Biochemist: The target is bacterial protein-L-isoaspartate O-methyltransferase: MLADIVQITRDTRFETGRAQLSQRVTAAMAKVPRHRFVPPELERHAYANRPLPIGMGQTISQPFIVALMTDLLEIKPGDRVLEVGTGSGYQAAVLAELAAAVYTIEIVEPLARQATERLKVLGYRNVVTRTGDGYAGWPDQAPFDGIMGFVPLTGGPR

The starting minibinder is: MKIEEVIKKIKFLLKLFEEEKAKILALVLFSENNKFIYRITKDKDILDLKKEVKKFLKEEEKK

Structural biologist: Every structure and effect on binding here is computed rather than measured.

Biochemist: Binder F30 lies against target F150–P152 and G156–R158, while binder R39 hydrogen-bonds to target L72's backbone and pairs with E74. Is F30L/R39K harmful or helpful?

Structural biologist: Very harmful, by prediction. Leucine keeps the backbone bonds but packs only against F150; lysine keeps the salt bridge but loses the hydrogen bond. Either loss could matter.

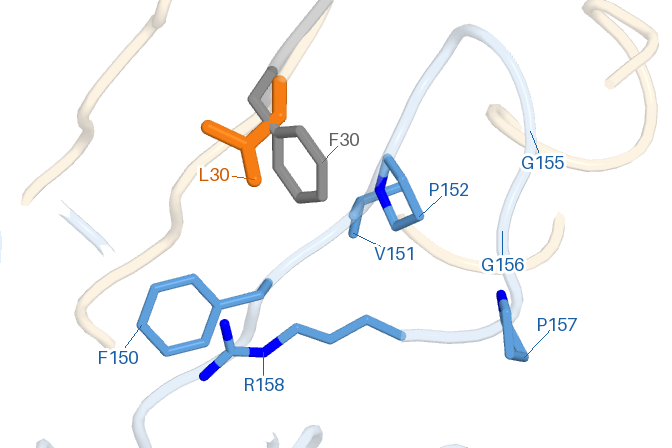
F30L beside target F150–P152 and G155–R158, with the old side chain gray, the new orange and target residues blue. Throughout, dashed lines are the polar contacts of just the one model drawn; a bond that most other predictions lack is treated as absent in the text.

Biochemist: Binder L16 touches target G137 and I147. Does L16A loosen the hold?

Structural biologist: Yes, the predicted hold is reduced. Alanine only grazes target Y135–G137, probably too short to fill the space.

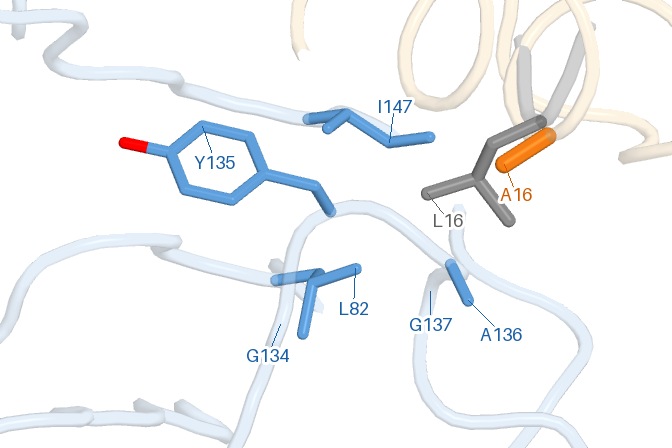
L16A near target Y135, G137 and I147.

Biochemist: Binder loop residue K21 contacts target P143 and F144 and pairs with D145. Does K21Q weaken or strengthen association?

Structural biologist: It weakens the modelled association. Glutamine retains only P143, so losing the charge pair and F144 contact may explain it.

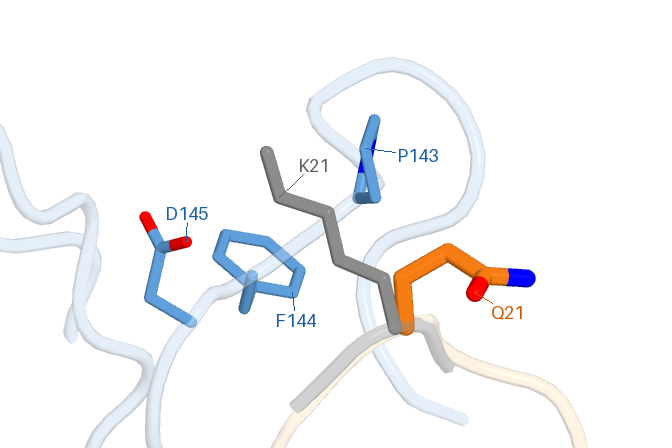
K21Q beside target P143–D145.

Biochemist: Binder I3 has no steady contact, F12 touches target Y135, and A26 touches target L73. Does binding survive I3A/F12R/A26V intact?

Structural biologist: Yes, and predicted binding improves, making this the running best. A3 stays uninvolved, R12 keeps Y135 and adds a salt bridge to target D133, and V26 adds target M69, L72 and M148. Charge pairing and fuller hydrophobic packing are both plausible, but neither is isolated.

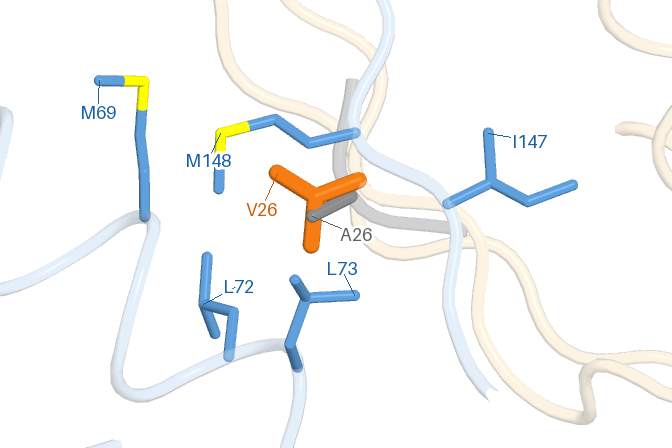
A26V among target M69, L72, L73 and M148.

Biochemist: Binder L13, on the first helix, meets target V84, Y135 and G149; binder L27 grazes G149 and V151. Should L13F/L27M keep, gain or lose binding?

Structural biologist: It is expected to lose heavily. Both new residues contact target V151, but binder I10, F17 and E20 lose interactions. Perhaps the ring displaces the helix.

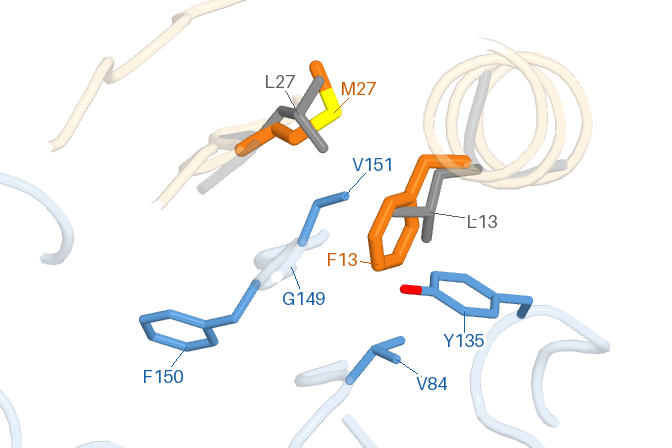
L13F/L27M near target V84, Y135 and V151.

Biochemist: Binder K35 touches target I65, with L13 and R39 placed as before. Does L13F/K35F/R39G help or harm?

Structural biologist: It harms the modelled complex. F35 keeps I65, F13 adds target V151, and glycine gives up target L72 and E74. Crowding at 13 or the missing arginine could be responsible.

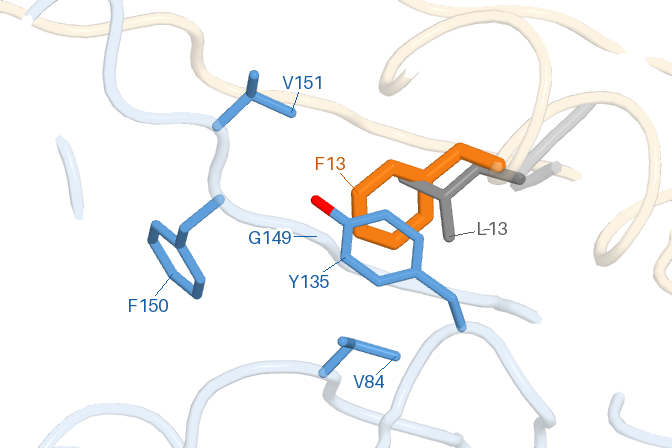
L13F among target V84, Y135 and G149–V151.

Biochemist: Binder R12 pairs with target D133, L27 sits at the interface's margin, and K58 lacks steady contacts. Does R12K/L27F/K58E reduce the hold?

Structural biologist: No, the predicted hold is about the same, and the mutant is not retained. K12 keeps target Y135 without the salt bridge, F27 meets target G149, and E58 stays uninvolved. Gains and losses may cancel.

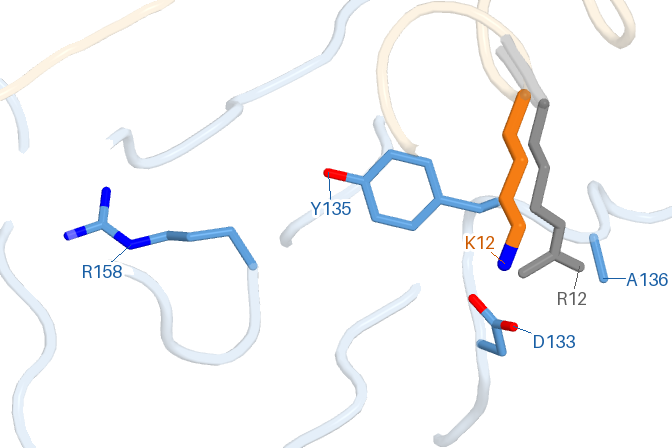
R12K beside target D133 and Y135.

Biochemist: With binder L27 only brushing target G149 and V151, does L27E strengthen or weaken association?

Structural biologist: It weakens it, by prediction. Glutamate contacts both, but binder I10 and L13 lose packing. A charge probably suits these nonpolar surroundings poorly.

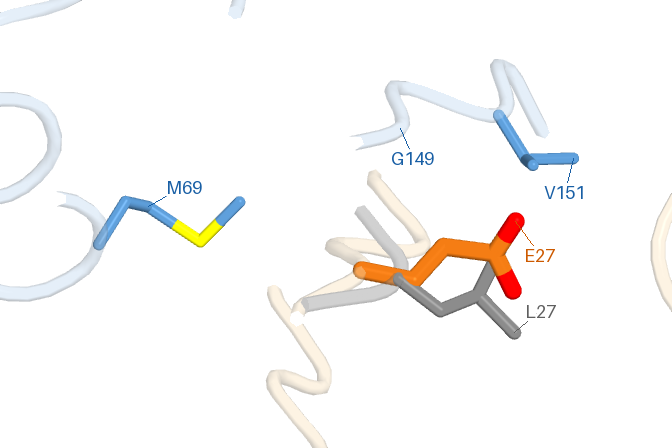
L27E near target M69, G149 and V151.

Biochemist: Binder R12 and L13 both touch target Y135, and binder F36 touches target L153. Does binding survive R12Q/L13M/F36P?

Structural biologist: No, predicted binding weakens greatly. Q12 loses target D133, M13 loses target G149, and P36 loses L153. Proline may also disturb the binder's second strand.

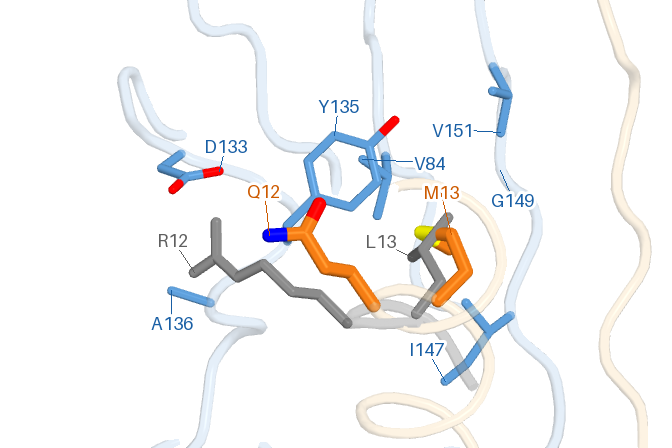
L13M/R12Q near target V84, D133 and Y135.

Biochemist: Binder L13 meets target V84, while K21 and R39 pair with target D145 and E74. Should L13W/K21M/R39A keep, gain or lose binding?

Structural biologist: A large loss is expected. Tryptophan adds contacts, including a hydrogen bond to target Y135, but both salt bridges disappear, as do bonds to target F144's backbone. The extra bulk apparently cannot compensate and may itself interfere.

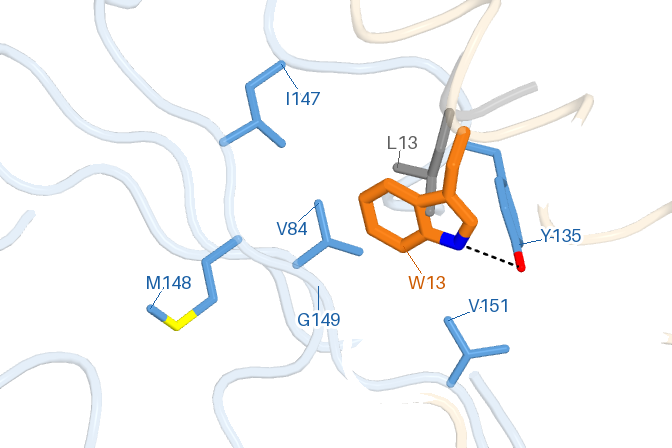
L13W among target V84, Y135, I147 and V151.

Biochemist: Binder V28, on the first strand, rests against target M69 and F150. Is V28E harmful or helpful?

Structural biologist: Helpful in the prediction, and it joins the running best. Glutamate keeps M69 and the backbone bonds to target G149 and V151, but loses F150. Elsewhere, binder K23 gains bonds to target D145 while other contacts vanish. The contacts don't clearly explain the gain.

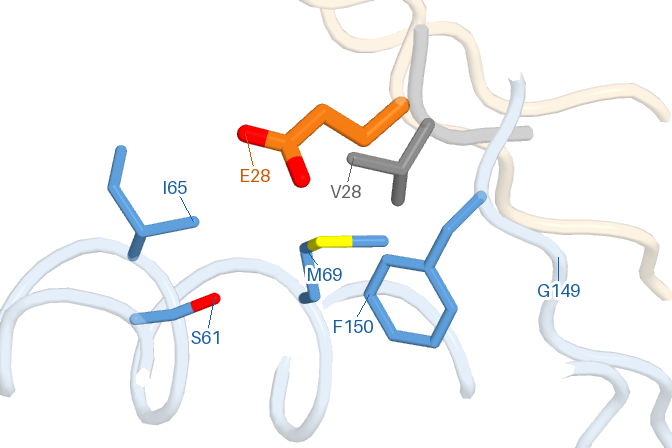
V28E near target S61, M69 and F150.

Biochemist: Binder K23 and R39 now pair with target D145 and E74. Does K23H/R39H loosen the hold?

Structural biologist: Yes, the computed hold is reduced. The histidines touch target D145 and L72 but form neither salt bridge, probably because histidine is shorter and mostly uncharged.

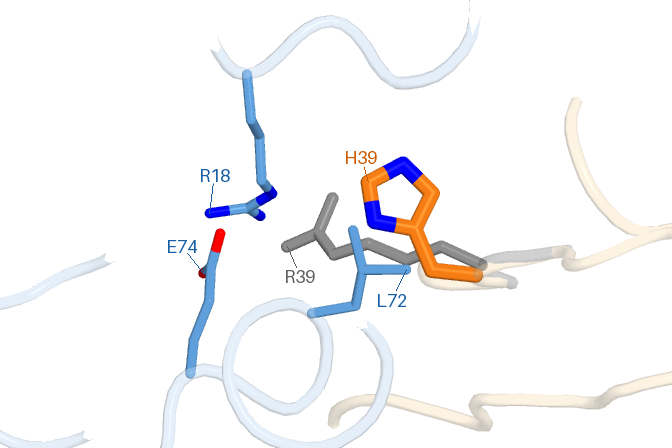
R39H beside target R18, L72 and E74.

Biochemist: Binder I37 leans on target helix residues I65 and M69. Does I37L weaken or strengthen association?

Structural biologist: It weakens predicted association. Leucine adds target L68, yet binder K23 loses its bonds to target D145. Isoleucine's beta branching may better support the strand.

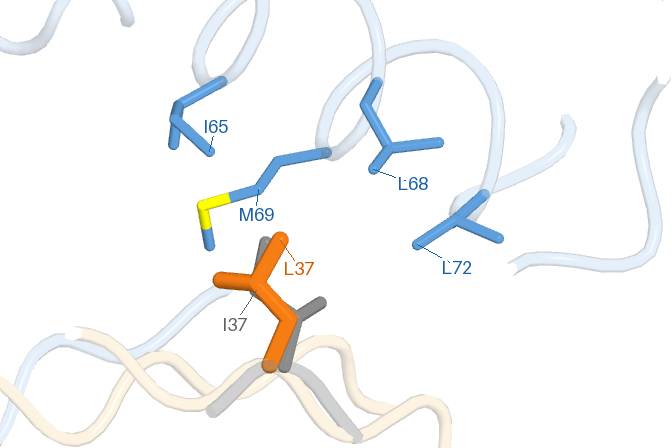
I37L against target I65, L68 and M69.

Biochemist: Binder L27 brushes target M69 and G149, and binder E28 contacts M69. Does binding survive L27W/E28Y intact?

Structural biologist: No, modelled binding falls sharply. W27 meets G149 and Y28 adds target I65 and F150, but binder K35 and F36 lose contacts. The rings may crowd the neighbouring strand.

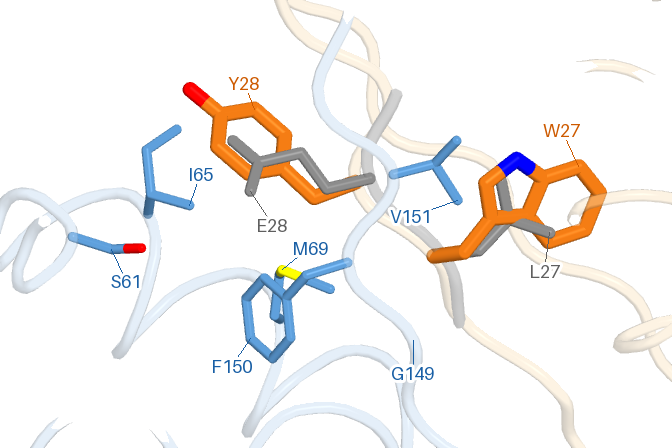
E28Y/L27W near target I65, M69, G149 and F150.

Biochemist: Binder R12 pairs with target D133, F17 grazes target I147, and E20 touches target A142 and F144. Should R12H/F17L/E20L keep, gain or lose binding?

Structural biologist: It is expected to lose binding. L17 remains marginal, L20 trades A142 for a backbone bond to F144, and H12 loses the salt bridge. An earlier mutant tolerates losing that bridge, so the cause is uncertain.

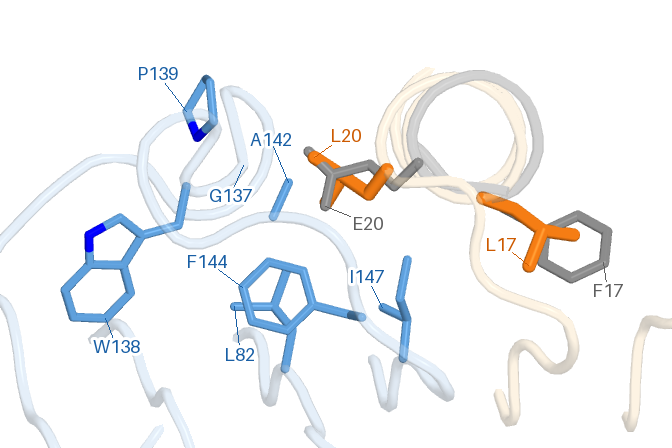
E20L/F17L near target A142, F144 and I147.

Biochemist: Binder L16 now touches target Y135 and G137, while R39 still holds target L72 and E74. Does L16R/R39I help or harm?

Structural biologist: It greatly harms predicted binding. R16 hydrogen-bonds to the backbones of target Y135 and A136, but I39 keeps only L72 packing. Partly burying a charge at 16, or losing the polar bonds at 39, could explain it.

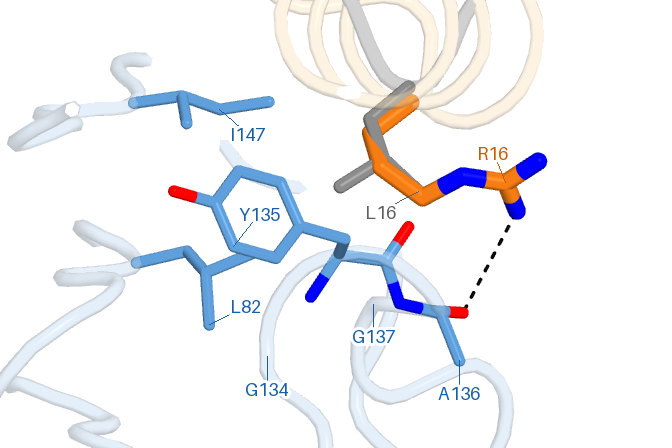
L16R beside target Y135–G137.

Biochemist: Binder I24 contacts target L73 and E74, and L29 contacts target V151 and L153. Does I24V/L29V reduce the hold?

Structural biologist: No, the modelled hold is roughly unaffected, and the running best stays. V24 drops E74 but adds a backbone bond to target D145, while V29 merely skims V151. Backbone pairing may make trimming here tolerable.

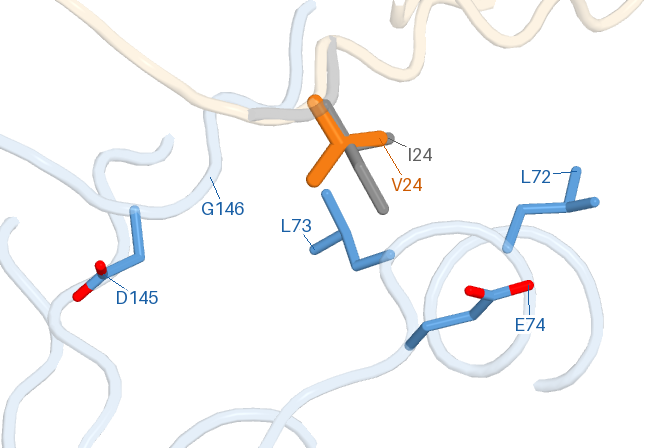
I24V near target L73, E74 and D145.

Biochemist: Binder K21 now only grazes target F144, and E61, on the binder's second helix, has no steady contact. Does K21Q/E61A weaken or strengthen association?

Structural biologist: It strengthens predicted association and is carried forward. Neither new residue gains contacts, though binder K2 and K9 reach target T154 and G155. Unlike before, K21 has no salt bridge to lose, which may make glutamine tolerable; the gain itself has no clear local explanation.

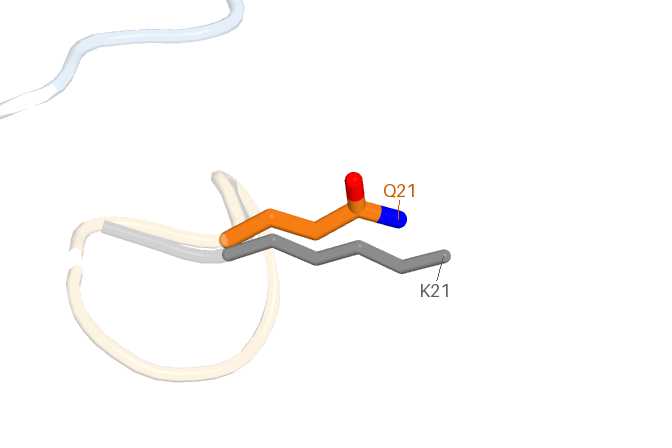
K21Q, with no target residue close enough to draw.

Biochemist: Which design is best overall?

Structural biologist: The one carrying I3A/F12R/K21Q/A26V/V28E/E61A, with a confidently modelled interface and far better predicted binding than the start: MKAEEVIKKIKRLLKLFEEEQAKILVLELFSENNKFIYRITKDKDILDLKKEVKKFLKEEAKK

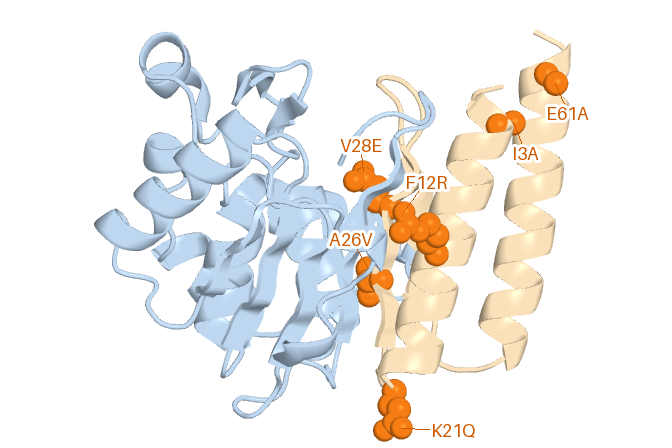
The final complex, with the target pale blue, the binder pale orange and changed side chains as orange spheres.

Biochemist: What does this target want from a binder?

Structural biologist: The predictions favor a binder strand whose positions 24, 26, 28 and 30 pair backbone to backbone along target D145–L153. Around it, they favor hydrophobic side chains of fitting size: leucines at 13 and 16 near target Y135, and isoleucine at 37 against target I65 and M69. Valine at 26, phenylalanine at 30, and arginines at 12 and 39 facing target D133 and E74 also appear suitable, although their evidence, like that for 13, comes from combined changes. Glutamate is preferred to valine at 28.

They disfavor alanine at 16, glutamate at 27 and leucine at 37. Mutants with aromatic rings at 13, large rings at both 27 and 28, proline at 36 or a replacement for R39 also fare worse. Extra contacts at one position often come with losses elsewhere, so the predictions reward the fit of the whole interface.